Side-chain changes in a minibinder designed against elongation factor P

The starting design is a 72-residue minibinder for which modelling finds no reliable placement on its target, elongation factor P from an unclassified Candidatus Omnitrophota bacterium. All structures and binding effects described here are computed, not measured.

Target sequence, possibly a single domain of the protein: MGLLIDGQIYIVGEYVHVKPAKGSAFVRIKMKSVKTGNVLERTYRTAEKLDDVPLDERRMQYQYRSGDEFHFMDEESYEQVTMQAKDLEENFIKLLQENMRVIGLCYEHQVLRMSLPNFMVCQVVGTEPGIRGDSSRSGNKPATIDTGALINVPLFINKGDWIKIDTRTGGEYVERVQK

Starting binder sequence: GLIEVTFEIFFENGESGEVIVEVENGRVSSREYRNLIRRLSRIRREFPEFEDEVDGFIDISFRFLIQIERNQ

A model of the two together, with the target as the first chain:
């Protein structure tokens, strides 16, 4: 079950979506035909059971960017999908790599959100040597990865290393991996 | 045609919130859905003591719009 809150889609089952509230608030819905002025009205209690939103997850491949337009291909239908930069999350854009598989959360034929896989493998293209005493006491340092993004990594990570990162947090180091 | 759908929530403390969605030719545009989400998020932040009620309001609002679109 999918819900849309604060520009984010939440999958019920990974956290408790709070429902139902008992006997407190009610909802009034008014439908007005602008042309005729006709009005219909319905009332519901907020605790009333609702059907799930019929959202589909579609696997897509990022193909290229042209200005503020990001172009994807649906892997099942081969349809082209274009998203404007303003409709994508900052953390999505900064970690996006060419040909990366992404997940489009869709209602009918409209994409509501694009997401990265929870984890991705990337290469460190720049970082300072991890000499203790010359770096932060926490034992972490900034590194540039092959997407151009800046993330924090342990001091033992060197330029050229391959690392796994958690995309859900905007690019958090998980582990060093073998290519 | 154009239909204006107004979703109102009335809380036990006498306060209320409202969002308005335009449905054109039986459809809700992606822009309208994004605006709806933003406005609902604002209501959720404005009435944090009624989080459960606002979640129900959100669910009812989406269910209603989907039923409108399916009946076209």
């Amino acid at each position: 079950m999918g819900l849309l809150i604060d520009g984010q889609i939440y999958i019920v089952g990974e956290y408790v979506h709070v429902k139902p509230a008992k006997g407190s608030a009610f909802v009034r819905i008014k439908m007005k035909s602008v042309k005729t002025g006709n009005v219909l009205e319905r009332t519901y209690r907020t605790a009333e059971k609702l059907d799930d939103v019929p959202l589909d997850e579609r696997r897509m491949q990022y193909q290229y960017r042209s200005g503020d337009e990001f172009h994807f291909m649906d892997e099942e239908s081969y349809e082209q999908v274009t998203m404007q930069a303003k409709d994508l999350e900052e953390n999505f854009i900064k970690l996006l790599q060419e040909n990366m598989r992404v997940i489009g959360l869709c209602y009918e034929h409209q994409v509501l959100r694009m997401s990265l896989p929870n984890f991705m493998v990337c290469q460190v293209v720049g970082t300072e040597p991890g000499i203790r005493g010359d770096s932060s006491r926490s034992g972490n340092k900034p590194a540039t990865i092959d997407t151009g993004a800046l993330i924090n990594v342990p001091l033992f990570i060197n330029k050229g290393d391959w690392i796994k990162i958690d995309t859900r947090t905007g690019g958090e180091y998980v582990e060093r991996v073998q290519k | 045609g154009l239909i204006e759908v107004t979703f109102e929530i009335f809380f036990e403390n006498g306060e209320s919130g409202e969002v308005i969605v335009e449905v054109e030719n039986g459809r809700v545009s992606s822009r309208e859905y994004r605006n709806l989400i933003r406005r609902l998020s604002r209501i959720r932040r404005e009435f944090p003591e009624f989080e459960d009620e606002v979640d129900g309001f959100i669910d009812i609002s989406f269910r209603f719009l989907i039923q409108i679109e399916r009946n076209q």

Each variant changes the binder and is compared with the baseline, the best design up to that point.

F10H replaces Phe10 in the binder's first strand, which has no assignable contacts. With F10H, the binder is predicted to hold the target far more firmly. His10 forms a backbone hydrogen bond with target Phe26, rests against it and hydrogen-bonds to target Arg28. A ring that can accept a hydrogen bond probably helps fix the strand's register. This variant becomes the baseline.

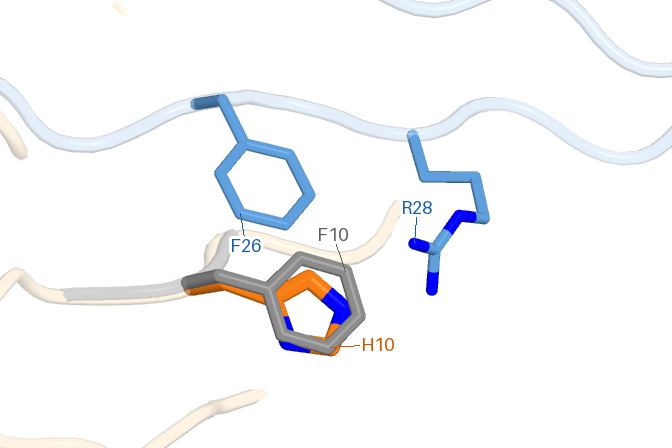
F10H beside target Phe26 and Arg28, with the old binder overlaid on the new pose; old side chains are gray, new ones orange and target residues blue. Only one of the repeated predictions is pictured each time, with dashes for its possible hydrogen bonds; the text counts only contacts that most of the models share.

R70Q replaces Arg70 in the second helix, which only grazes target Asp52, Val53, Pro54 and Tyr107. If R70Q is introduced, binding is expected to weaken. Gln70 lies against target Tyr107 and hydrogen-bonds to it, but binder Phe64 loses target Leu50, which may outweigh the gain. The baseline stands.

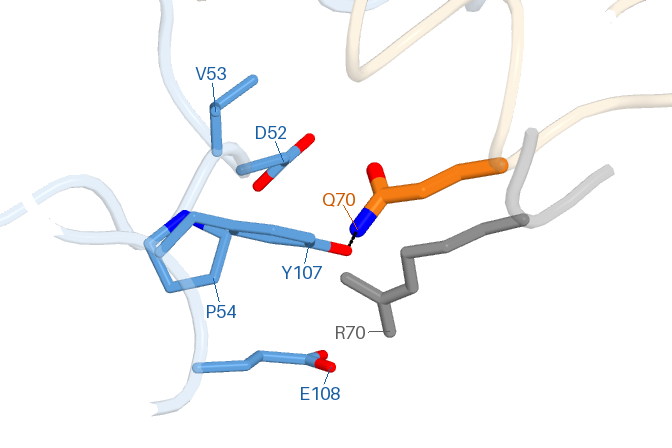
R70Q near target Asp52, Val53, Pro54 and Tyr107.

Y33W replaces Tyr33 in the first helix, which has no persistent target contact. Against the baseline, this variant wins on predicted affinity. Trp33 meets target Tyr107, Gln110 and Leu112, its larger ring plausibly bridging a gap. Binder Arg44 and Asp55 also gain salt bridges to target Glu89 and Arg113, respectively. Y33W is carried forward.

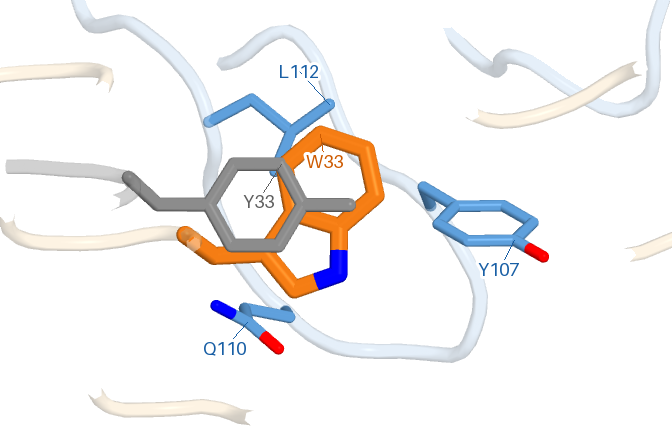
Y33W with target Tyr107, Gln110 and Leu112.

The next variant combines I3V, in the first strand against target Met31, with R70Q, where the arginine now rests on target Pro54. Computationally, it binds more favorably than the baseline. Val3 and Gln70 keep those contacts, Gln70 adds a hydrogen bond to target Tyr107, and binder Phe64 gains target Leu50. R70Q alone lost on an earlier baseline, so context appears to matter, and neither change can take sole credit. Both are kept.

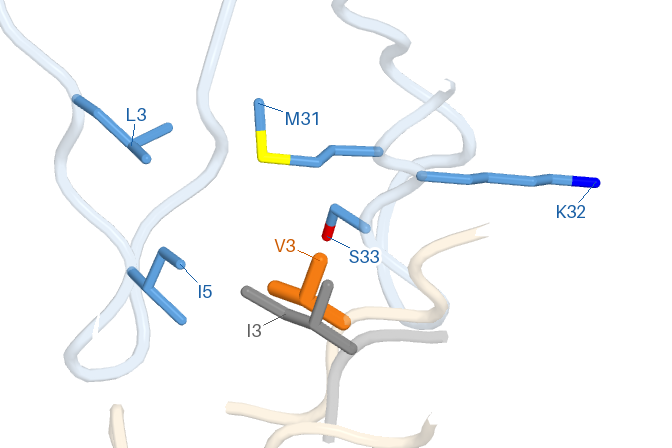
I3V near target Met31, Lys32 and Ser33.

I37M replaces Ile37 in the first helix, which touches target Leu112. The change is predicted to be about neutral for binding. Met37 reaches target Glu89 and Arg113 instead, apparently trading one contact for others of similar worth. The baseline is unchanged.

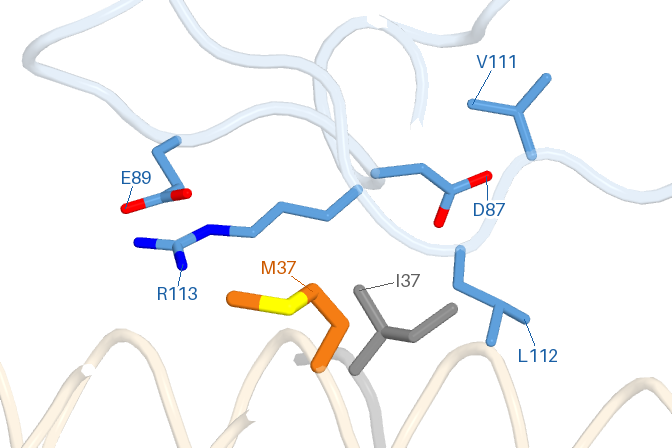
I37M near target Glu89, Leu112 and Arg113.

E69Q replaces Glu69 in the second helix, which lies against and hydrogen-bonds to target Tyr107, close to the like charge of target Glu108. With this change, the complex is expected to form far less readily. Gln69 only brushes the tyrosine. The carboxylate, a stronger hydrogen-bond acceptor than the amide, seems worth the nearby repulsion, and Glu69 stays.

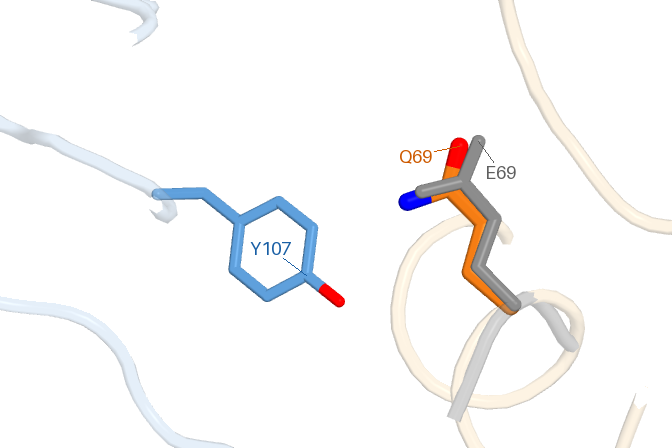
E69Q beside target Tyr107.

I66S replaces Ile66 in the second helix, which nestles among target Val53, Pro54, Leu55 and Tyr107. With I66S, the modelled binder holds the target far less firmly, and no dependable pose remains. A small polar serine presumably leaves this hydrophobic patch unfilled. Ile66 is retained.

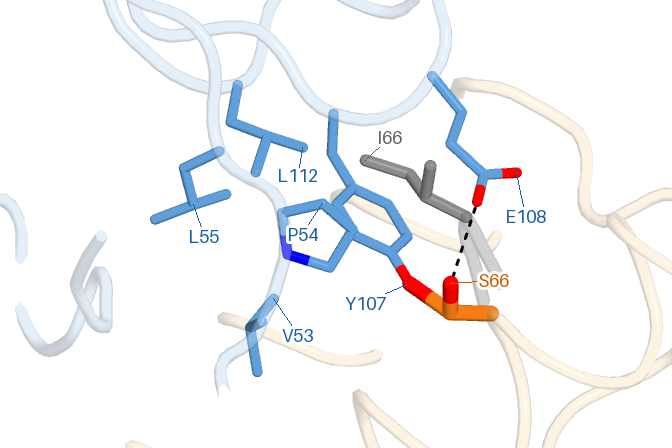
I66S among target Val53, Pro54, Leu55 and Tyr107.

N25L replaces Asn25, a loop residue with no lasting target contact. If it is introduced, binding is predicted to weaken greatly, and the binder's placement becomes uncertain. The contacts do not explain this, although asparagine may support a turn that leucine disfavors. The change is dropped.

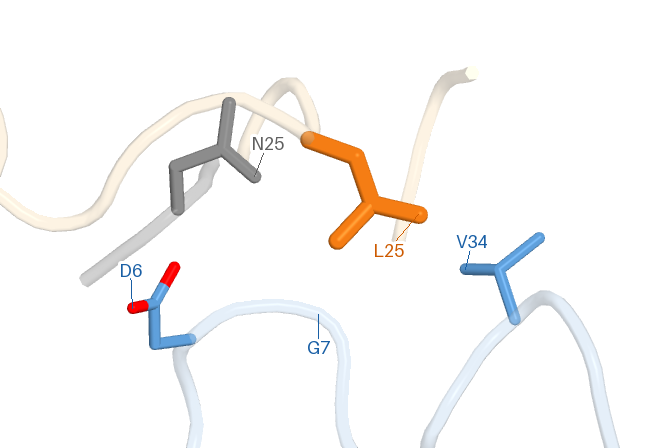
N25L overlaid on the earlier pose, with target Asp6, Gly7 and Val34.

S30E and I37M together alter the first helix, where Ser30 skims target Gln110 and Ile37 touches target Leu112. This variant loses to the baseline on predicted affinity. Both positions keep much the same contacts, leaving the loss unexplained. Since I37M alone was neutral, S30E is the likelier cause. Neither is adopted.

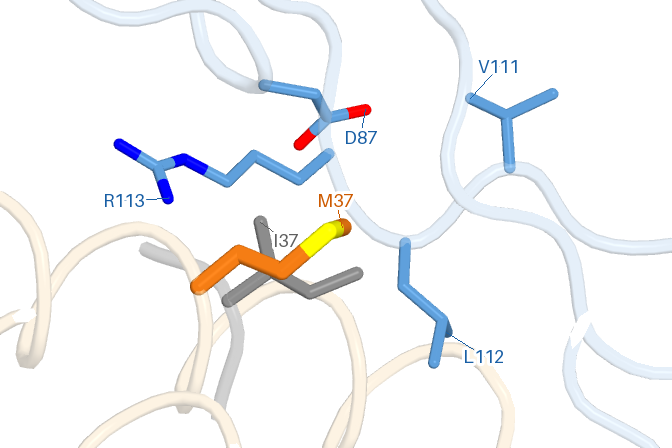
I37M near target Val111, Leu112 and Arg113.

Another variant joins I37M with D55E and F62I in the second helix. Beforehand, Ile37 touches target Leu112, Asp55 forms a salt bridge with target Arg113, and Phe62 lies against target Leu105 and Leu112. Computationally, the variant binds more favorably than the baseline. Met37 spans target Leu112 and Arg113, Glu55 preserves the salt bridge, and Ile62 contacts target Leu55. Binder Ser30 and Ser41 gain hydrogen bonds to target Gln110 and Glu89, respectively, suggesting a better-seated first helix. All three changes are carried forward, with their separate contributions unresolved.

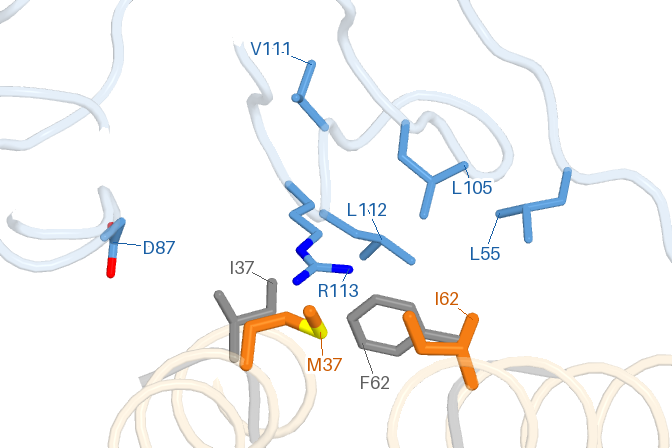
F62I and I37M near target Leu55, Leu105, Leu112 and Arg113.

Q70I replaces Gln70, which rests on target Pro54 and hydrogen-bonds to target Tyr107. The change greatly hurts predicted binding. Ile70 touches the tyrosine but cannot hydrogen-bond through its side chain. The pose shifts, parting binder Ser30 from target Gln110 and binder Trp33 from target Tyr107, which probably adds to the cost. Gln70 stays.

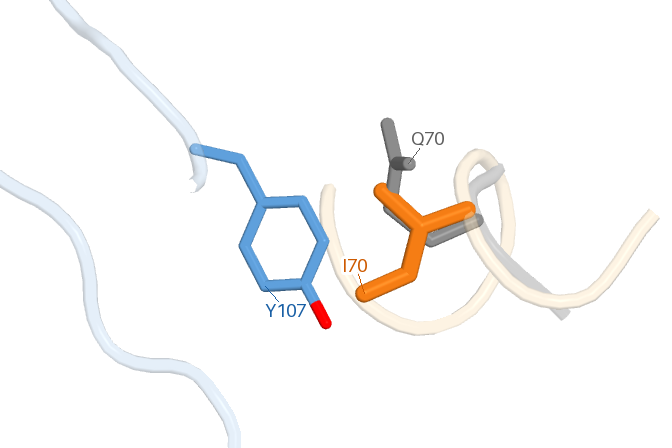
Q70I beside target Tyr107, with the old binder overlaid on the new pose.

E4A, R45P and I60T come together. Glu4 pairs through its backbone with target Lys32, Arg45 in the first helix grazes target Glu90, and Ile60 in the second sits against target Val27, Tyr44, Thr46 and Leu50. The complex is expected to form far less readily, and no trustworthy pose emerges. Proline could disrupt the helix and threonine could weaken hydrophobic packing, but no change is isolated. All are discarded.

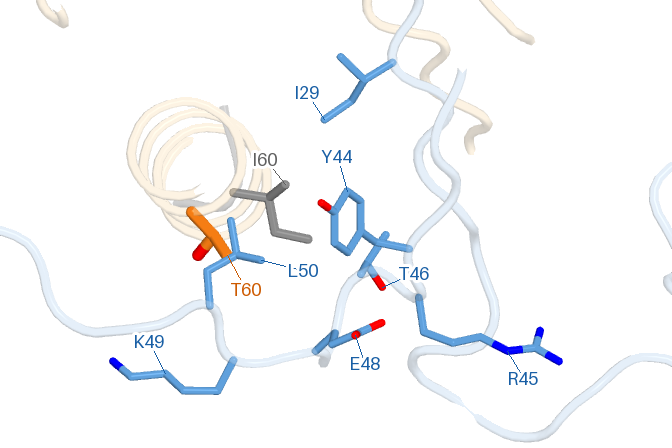
I60T overlaid on the earlier pose, near target Tyr44, Thr46 and Leu50.

E8P is paired with Q67V. Glu8 makes a backbone hydrogen bond with target Arg28 and salt bridges with target Arg28 and Lys30, while Gln67 in the second helix lightly touches target Leu50, Asp51 and Val53. The binder is predicted to hold the target far less firmly, with no settled placement. Proline lacks both the charge and the backbone NH used in strand pairing, making E8P a plausible but unproven cause. The baseline stands.

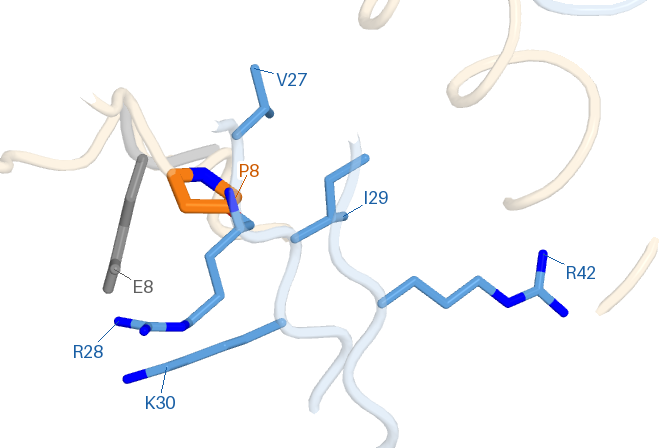
E8P overlaid on the earlier pose, near target Arg28 and Lys30.

W33Y and M37L replace Trp33, which contacts target Tyr107 and Leu112, and Met37, which contacts target Leu112 and Arg113. If both are introduced, binding is expected to weaken sharply. Tyr33 keeps the same partners, Leu37 retains only target Arg113, and binder Ser30 loses its backbone hydrogen bond to target Gln110. The pair may cover this surface less fully, and neither is kept.

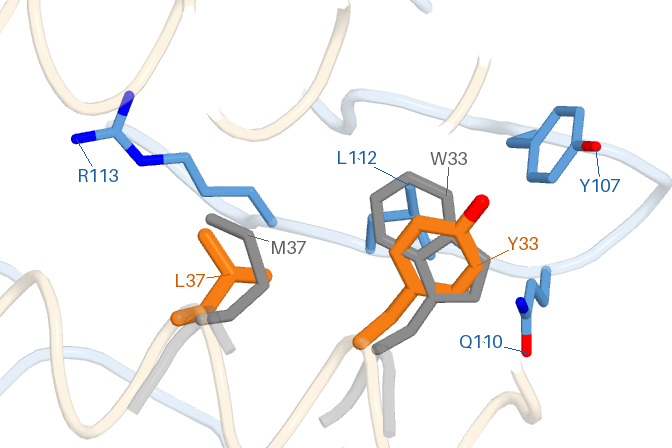
W33Y and M37L with target Tyr107, Gln110, Leu112 and Arg113.

E53H replaces Glu53 in the second helix, which rests against target Ala25 and Thr46. The variant loses heavily on predicted affinity. His53 instead hydrogen-bonds to target Glu14 and Lys30, while binder Ile9, Ser30 and Met37 each lose contacts. The new bonds seem to come at the expense of the wider interface, so Glu53 stays.

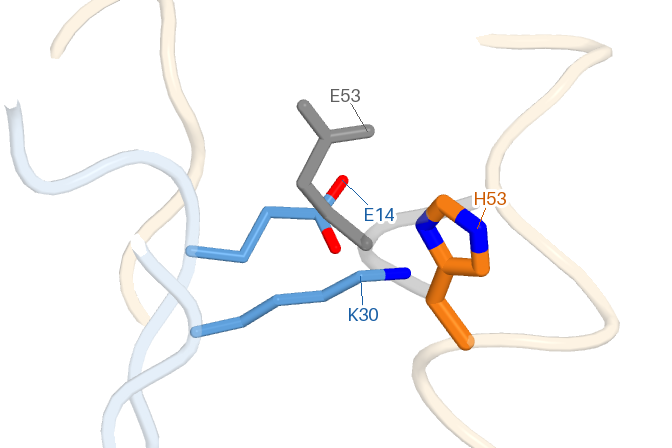
E53H with target Glu14 and Lys30, the old binder overlaid on the new pose.

M37R replaces the methionine lying across target Leu112 and Arg113. Computationally, this variant binds far less favorably than the baseline and cannot be placed reliably. A positive charge probably suits neither the leucine nor the neighboring arginine. Met37 is retained.

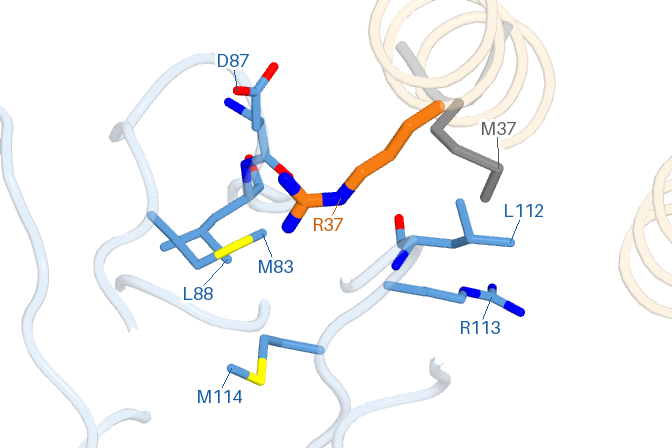
M37R overlaid on the earlier pose, near target Leu112 and Arg113.

V3I, M37R and I62F are combined, where Val3 touches target Met31, Met37 touches target Leu112 and Arg113, and Ile62 touches target Leu55. Together they greatly hurt predicted binding. Ile3 keeps its partner, Arg37 and Phe62 contact target Leu112, and Arg37 hydrogen-bonds to the backbone of target Val111. Binder Ile58 loses target Arg113. Given its effect alone, M37R could account for the loss, and the variant is set aside.

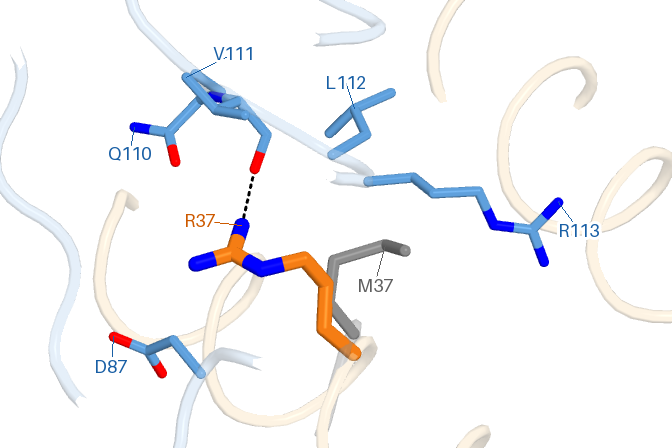
M37R near target Val111, Leu112 and Arg113.

The best design carries I3V, F10H, Y33W, I37M, D55E, F62I and R70Q. It has a confidently modelled interface and is predicted to bind far better than the start.

Its sequence: GLVEVTFEIHFENGESGEVIVEVENGRVSSREWRNLMRRLSRIRREFPEFEDEVEGFIDISIRFLIQIEQNQ

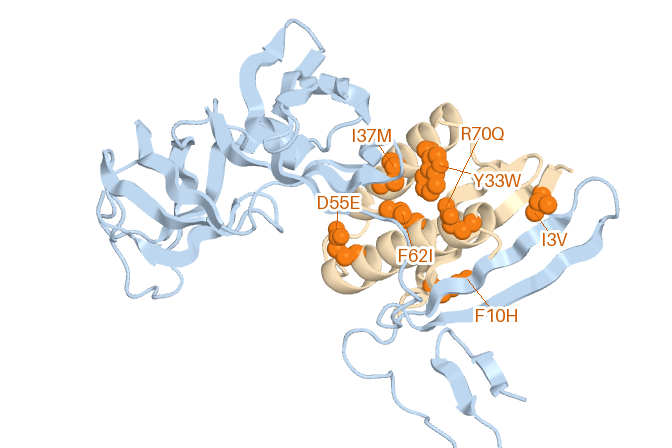
The final complex, with the target pale blue, the binder pale orange and side chains that differ from the start as orange spheres.

For this target, the predictions favor a binder strand paired with the target strand from Phe26 to Val34, with histidine at binder position 10 and glutamate at 8 facing target Arg28. In the second helix, they favor hydrophobic residues at 60, 64 and especially 66, covering target Val27, Ile29, Tyr44, Leu50 and Val53 to Leu55. Glutamate at 69 and, in this background, glutamine at 70 hydrogen-bond to target Tyr107, while an acid at 55 meets target Arg113. In the first helix, they favor tryptophan at 33 and methionine or isoleucine at 37 against target Leu112.

The predictions disfavor arginine at binder position 37, serine at 66, glutamine at 69, isoleucine at 70, histidine at 53 and leucine at 25. Glutamate at 30 and prolines in the pairing strand or first helix also look best avoided, though these appear only in combined variants.